A minibinder against a DUF1203 domain-containing protein

The target is a bacterial DUF1203 domain-containing protein, possibly a single domain of it. Its binding site spans a short helical stretch, several strands and the neighbouring loops.

Target sequence: MKHNFQIKGIDRANIEHLFQLDEAELAQLDAVKMMVDHKPGFPCRVSLQDAEIGEEVLLFSYDHLKVASPYKGHSPVFVRQNATTAQPQINEVPVMLRHRLLSVRAFDEQAMMQTARTVKGEQLEDTIDELFDDAQIQFLQVHNAGPGCYNCAVERV

Starting binder, 75 residues: MSKEEMIKSALRMLKKFVEELEELPPDDPEVEALARGIRSVYNILEKHREELSEEQLREVKRFMKRYDRAIRRRR

The target's helix presents Ala27 and Gln28, with Asp30 just beyond. Its strands supply nonpolar Val32, Leu59 and Phe78, while its loops carry Asp37, Arg45 and Arg100. The binder meets this surface mainly with its first two helices. All structures and binding changes described here are computational predictions, not experimental observations. Each mutant is made from, and compared with, the best design so far, called the baseline.

1. Should M1P/A33G be made, recognition of the target is predicted to improve greatly. At the binder's tip, Pro1 rests against target Gln28, replacing a backbone hydrogen bond. In the second helix, Ala33 touches target Phe42 and Phe78, whereas Gly33 forms a backbone-to-backbone hydrogen bond with target Gly41. Removing the methyl group plausibly lets the helix approach more closely, and binder Phe17, Leu24 and Pro29 also gain contacts. Neither swap is tested alone, and both enter the baseline.

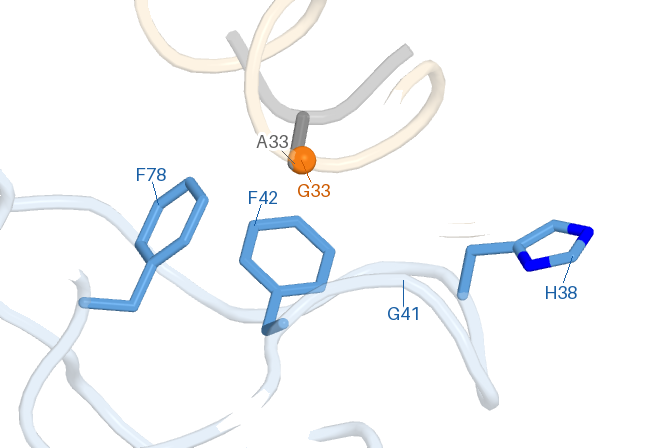
Binder swap A33G with target His38, Gly41, Phe42 and Phe78, showing the old side chain in gray, the new residue in orange and the target's residues in blue. Only one of the repeated predictions is pictured each time, with dashes for its possible hydrogen bonds; a bond that most other predictions lack is treated as absent in the text.

2. E5T/M13R leaves the predicted hold on the target far looser, with no reliable placement of the binder. In the baseline's first helix, Glu5 only grazes target Gln28, but Met13 nestles against target Ala27, Asp30, Ala31 and Val32. Forcing a long, charged side chain into that largely nonpolar patch is the likelier cause.

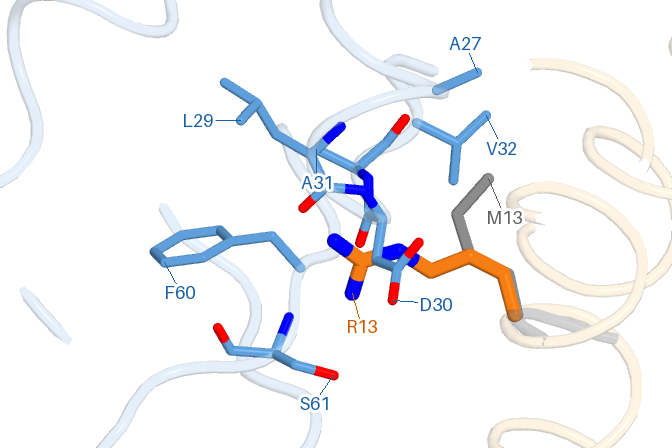
M13R laid onto the baseline pose, near target Ala27, Asp30, Ala31 and Val32.

3. In the presence of K16V/E30Q/R36Y, modelled binding appears greatly diminished, and no dependable complex emerges. In the baseline, Lys16 touches target Pro76, Glu30 forms salt bridges with target Arg45 and Arg100, and Arg36 pairs with target Asp37. Glutamine and tyrosine are neutral, so the second helix probably loses its charge match with the target's loops.

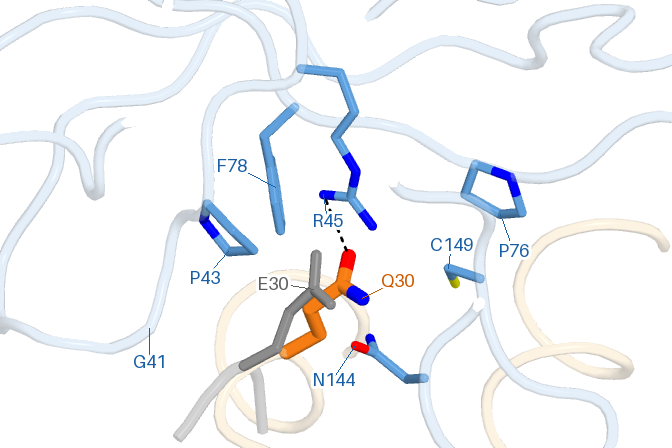
E30Q with target Pro43, Arg45, Phe78 and Asn144.

4. What E23D/E30I/R36M produces is much weaker predicted binding, without a settled pose. Binder Glu23, in the first helix, originally lies against target Pro147. Isoleucine and methionine could offer nonpolar contact at positions 30 and 36, but neither can form the salt bridges, which again look important.

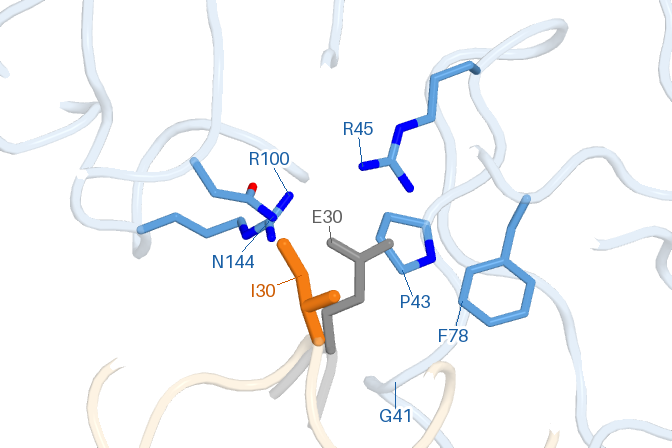
E30I laid onto the baseline pose, near target Arg45, Phe78, Arg100 and Asn144.

5. Should E32R/K47N be made, recognition is expected to continue essentially unaltered. Binder residue 32 leans on target His38 whichever charge it carries. Further along the second helix, Asn47 gives up the lysine's salt bridge to target Glu23, and binder Arg36 loses its bridge to target Asp37, so neither pairing seems indispensable. The baseline stands.

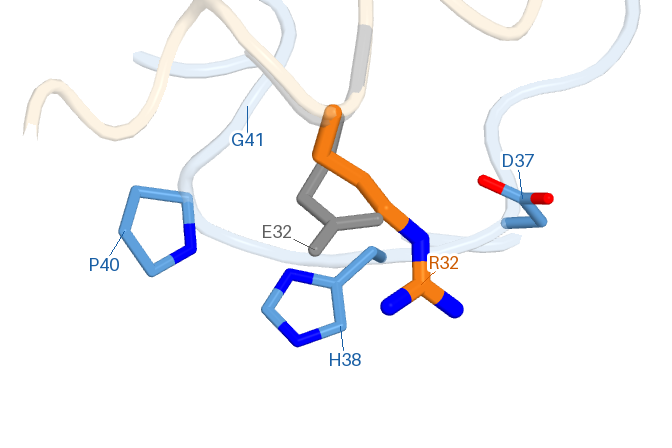
E32R with target Asp37, His38, Pro40 and Gly41.

6. P1L/R36V/G37F leaves the computed hold far looser and the binder's position uncertain. The swaps remove the proline beside target Gln28 and the arginine that reaches target Met34, Asp37 and Phe42. Binder Gly37 sits just within reach of target Met34 and Leu59, where a phenyl ring may not fit. Both lost packing and crowding are plausible.

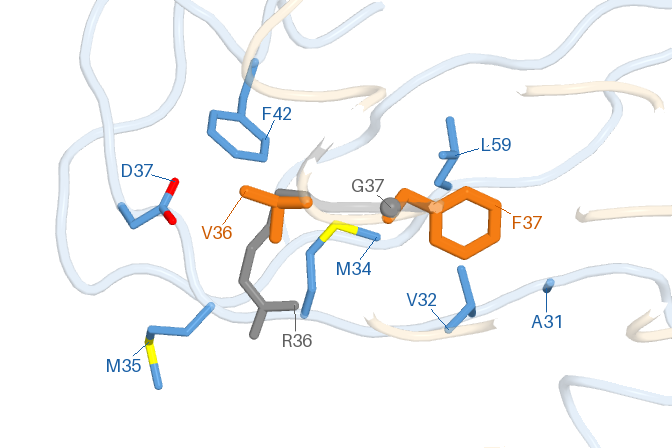
R36V/G37F laid onto the baseline pose, near target Met34, Asp37, Phe42 and Leu59.

7. With F17N/E32Q present, predicted binding appears diminished. In the first helix, Phe17 spans target Val32, Leu59 and Pro76, while the smaller, polar Asn17 reaches only Pro76. Binder Gln32 still meets target His38, so the loss of aromatic cover over the strands is the more probable explanation.

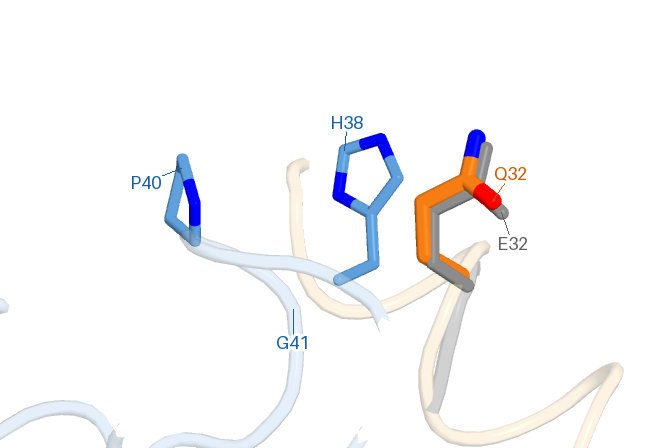
E32Q with target His38, Pro40 and Gly41.

8. What P29T/E30Y/R36P produces is far weaker modelled binding, with no trustworthy pose. Binder Pro29, which rests on target Pro40, is replaced along with the salt-bridging Glu30 and Arg36. Proline at position 36 also lacks a backbone amide hydrogen and may distort the second helix.

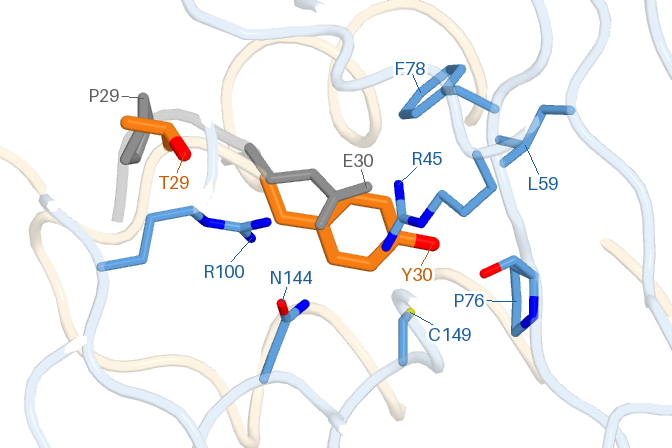
P29T/E30Y laid onto the baseline pose, near target Arg45, Phe78, Arg100 and Asn144.

9. Should E5R/M6K be made, recognition is predicted to stay about the same. Binder residue 5 skims target Gln28 before and after. Met6 lies against target Ala24 and Ala27, whereas Lys6 merely brushes Ala27, and binder Ile44 and Lys47 release target Glu23. This edge of the interface seems forgiving, but the swaps are not kept.

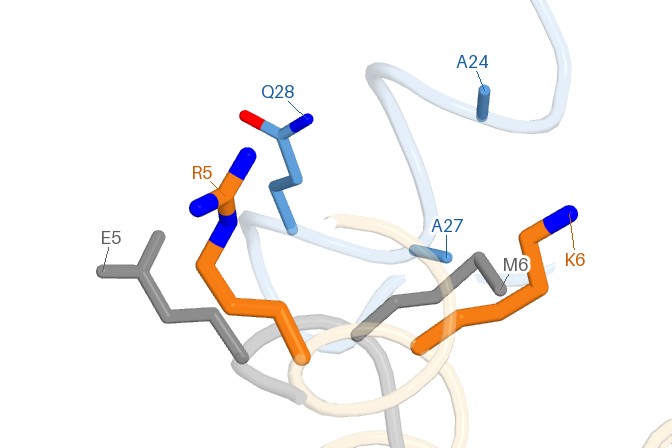
E5R/M6K with target Ala24, Ala27 and Gln28.

10. E5Q/E23Q leaves the predicted hold much as it was, and the baseline unchanged. Binder Gln5 loses a marginal contact with target Gln28, and Gln23 meets target Pro147 as the glutamate does. Neither negative charge appears necessary.

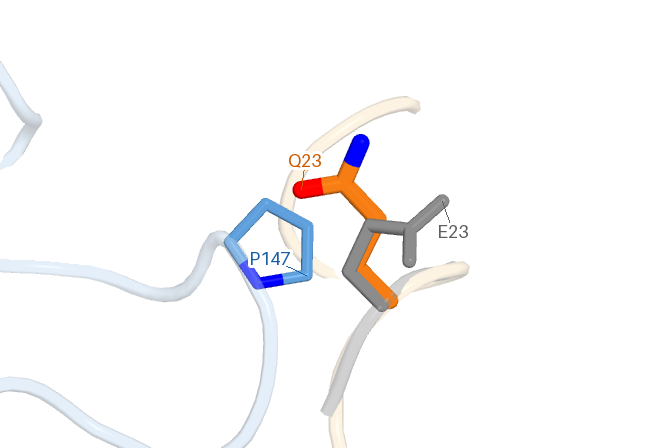
Binder swap E23Q beside target Pro147.

11. In the presence of A10L/E23S, computed binding appears enhanced. Ala10 in the first helix has no lasting target contact, but the longer Leu10 reaches target Ala27. Binder Ser23 keeps the contact with target Pro147. Added nonpolar packing is a reasonable explanation, although the serine may contribute. Both swaps join the baseline.

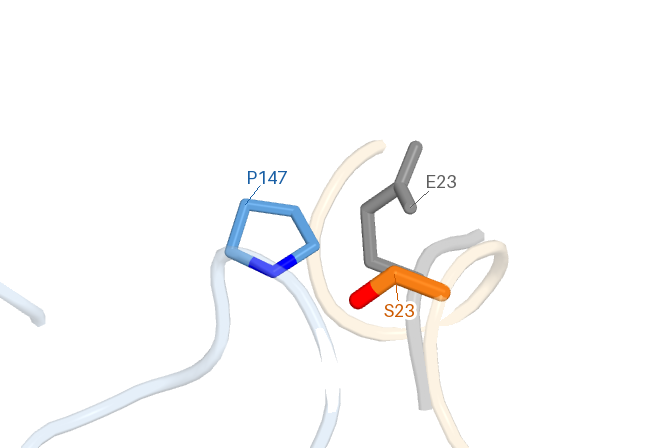
Binder swap E23S beside target Pro147.

12. What M13I/E32W/V41W produces is much weaker predicted binding. Ile13 keeps target Asp30 but loses the methionine's contacts with Ala27 and Ala31. Trp32 adds a hydrogen bond to target His38, and Trp41 extends beyond target Val32 onto Asp30 and Ala31. Meanwhile binder Met6 and Phe17 lose contacts, suggesting that the branched isoleucine or bulky Trp41 unseats the first helix.

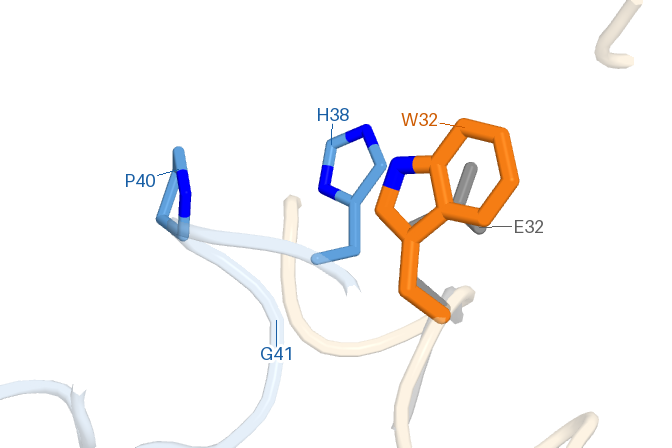
E32W with target His38, Pro40 and Gly41.

13. Should E30D/I44S be made, recognition is expected to deteriorate. Binder Asp30 retains the salt bridge to target Arg45 and the hydrogen bond to Asn144, but misses Arg100, presumably because it is a methylene shorter. Ser44 hydrogen-bonds to target Glu23 where isoleucine simply packs. Reach seems to matter at position 30 as well as charge, though the serine may share the cost.

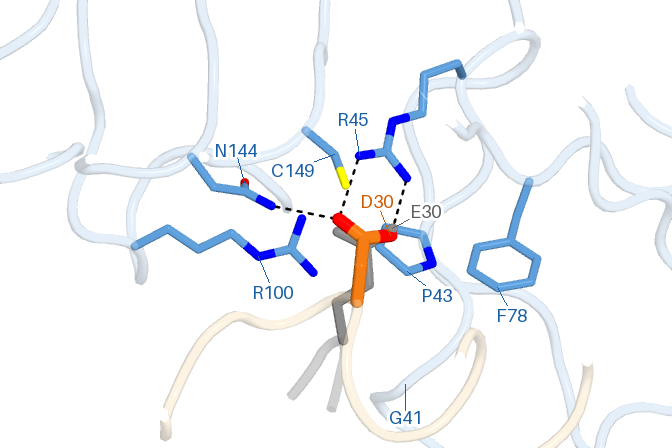
E30D with target Arg45, Phe78, Arg100, Asn144 and Cys149.

14. E32F/S40R leaves the modelled hold about where it was. Phe32 preserves the contact with target His38. In the second helix, Ser40 scarcely meets the target, whereas Arg40 pairs with target Glu23, lies along Val32 and Met34, and hydrogen-bonds to the Lys33 backbone. The contacts do not explain why no gain follows, and neither swap is retained.

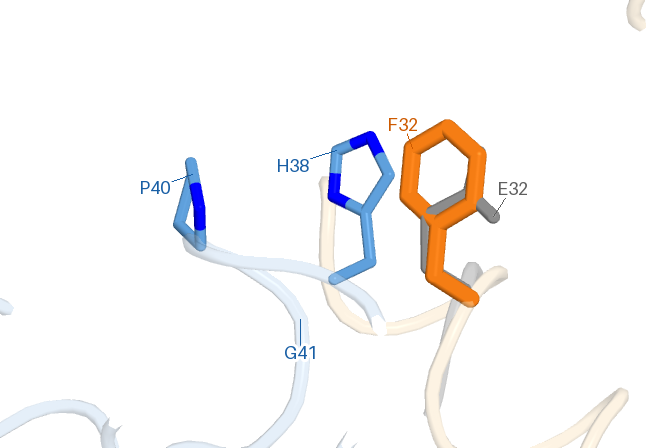
E32F with target His38, Pro40 and Gly41.

15. With E30L/R36H present, predicted binding appears sharply diminished. The binder shifts: Leu30 lands on target Ala13 and Glu16, and His36 grazes target Asp63 and Lys66. The original salt bridges of both positions are gone, suggesting that together they help locate the second helix.

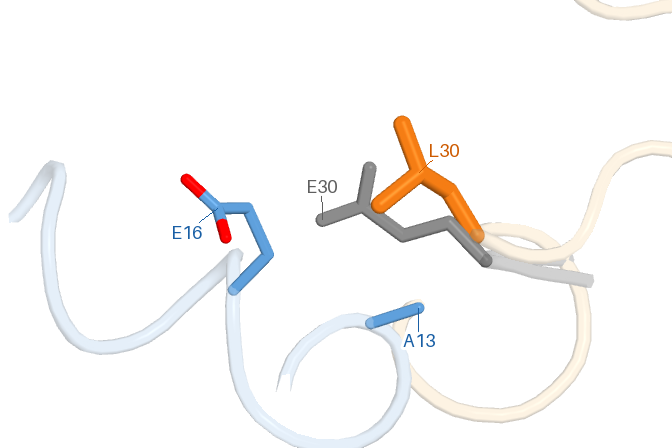
E30L with target Ala13 and Glu16, the old binder laid onto the new pose.

16. What M13I/S40L produces is far weaker computed binding. Ile13 again keeps only target Asp30, while Leu40 turns the serine's glancing contact with target Val32 into packing. Binder Met6, Lys16 and Arg36 lose packing contacts. The resemblance to mutant 12 points toward isoleucine, whose branch near the backbone may fit poorly, but M13I is not isolated in either.

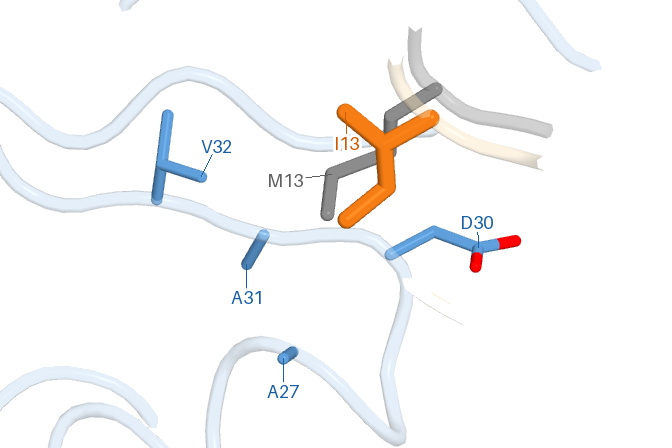
M13I with target Ala27, Asp30, Ala31 and Val32.

17. Should S23N/E30F be made, recognition is predicted to deteriorate markedly. Asn23 has less contact with target Pro147 than serine does. Phe30 settles among target Pro43, Pro76, Val77, Phe78 and Cys149, but forfeits the glutamate's polar links to Arg45, Arg100 and Asn144. Broader nonpolar contact apparently cannot replace them.

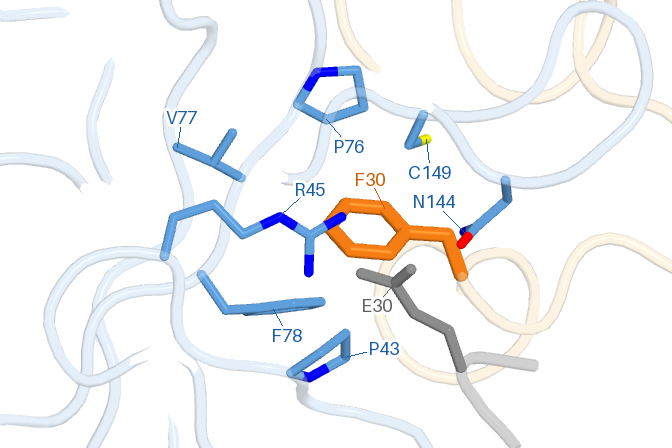
E30F with target Pro43, Arg45, Pro76, Val77, Phe78 and Cys149.

18. S9L/P25W/G33N leaves the expected hold much looser. Leu9 trades a hydrogen bond to target Asp30 for contact with Ala27 and Gln28. In the binder's loop, Trp25 meets target Gly146 and Pro147 instead of Leu101. Asn33 hydrogen-bonds to target His38 and Gly41 and touches Phe42 and Phe78, but the glycine's backbone-to-backbone bond disappears. As mutant 1 also suggests, a side chain here may prevent close approach.

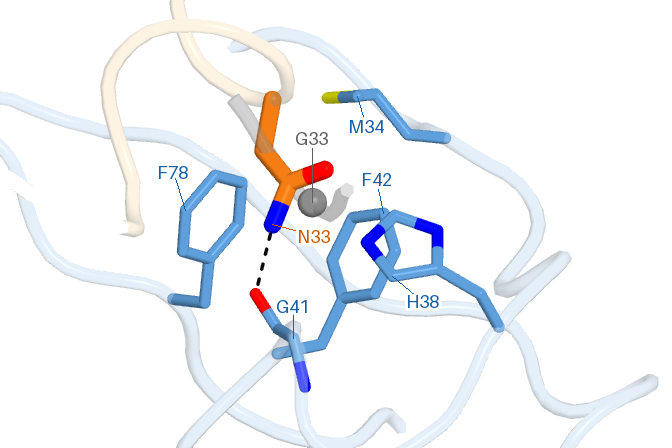
G33N with target His38, Gly41, Phe42 and Phe78.

19. In the presence of S9G/M13A/E20A, predicted binding appears enhanced. All three swaps trim the first helix. Gly9 loses the hydrogen bond to target Asp30, and Ala13 touches only that aspartate. Ala20 rests on target Pro76, replacing the glutamate's contacts with Asn144, Gly148 and Cys149. Binder Pro1 and Arg12 gain contacts with the target's helix, so smaller side chains may allow better seating. Since Ala13 keeps the same partner as Ile13, isoleucine's difficulty may be shape rather than lost contact. These swaps are kept.

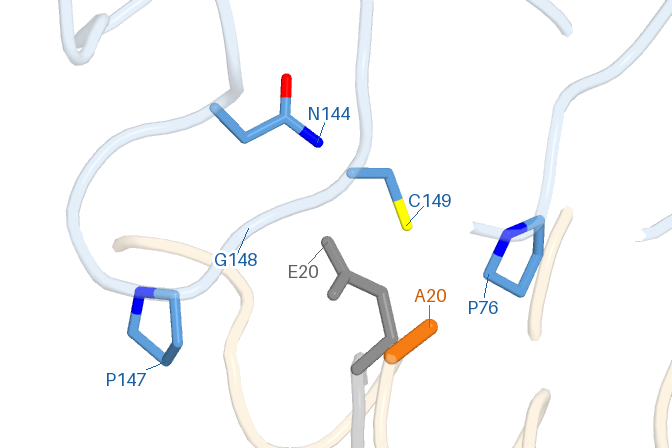
E20A with target Pro76, Asn144, Pro147, Gly148 and Cys149.

The best design overall is mutant 19, which carries M1P/S9G/A10L/M13A/E20A/E23S/A33G and is predicted to bind far better than the starting binder, with a confidently modelled interface.

Final sequence: PSKEEMIKGLLRALKKFVEALESLPPDDPEVEGLARGIRSVYNILEKHREELSEEQLREVKRFMKRYDRAIRRRR

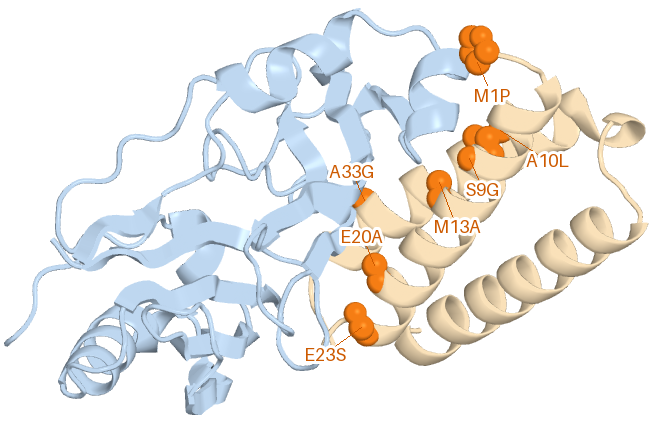
The final complex, with the target in pale blue, the binder in pale orange and the side chains that differ from the start as orange spheres.

On the binder's second helix, the predictions favor glutamate at position 30, long enough to reach target Arg45 and Arg100, and glycine at 33, bonded to the backbone of target Gly41. They also favor keeping Arg36 against target Met34, Asp37 and Phe42. On the first helix, they favor phenylalanine at 17 over target Val32, Leu59 and Pro76, leucine at 10 beside target Ala27, and small residues at 9, 13 and 20. Binder positions 5, 23, 32 and 47 appear more tolerant.

The predictions disfavor neutral or shortened side chains at binder position 30, arginine or isoleucine at 13, a small polar residue at 17, and added bulk at 33, 37 or 41. Each preference is inferred from combined swaps, but together they point to closely seated helices with well-placed charges, rather than to large side chains that merely add contact.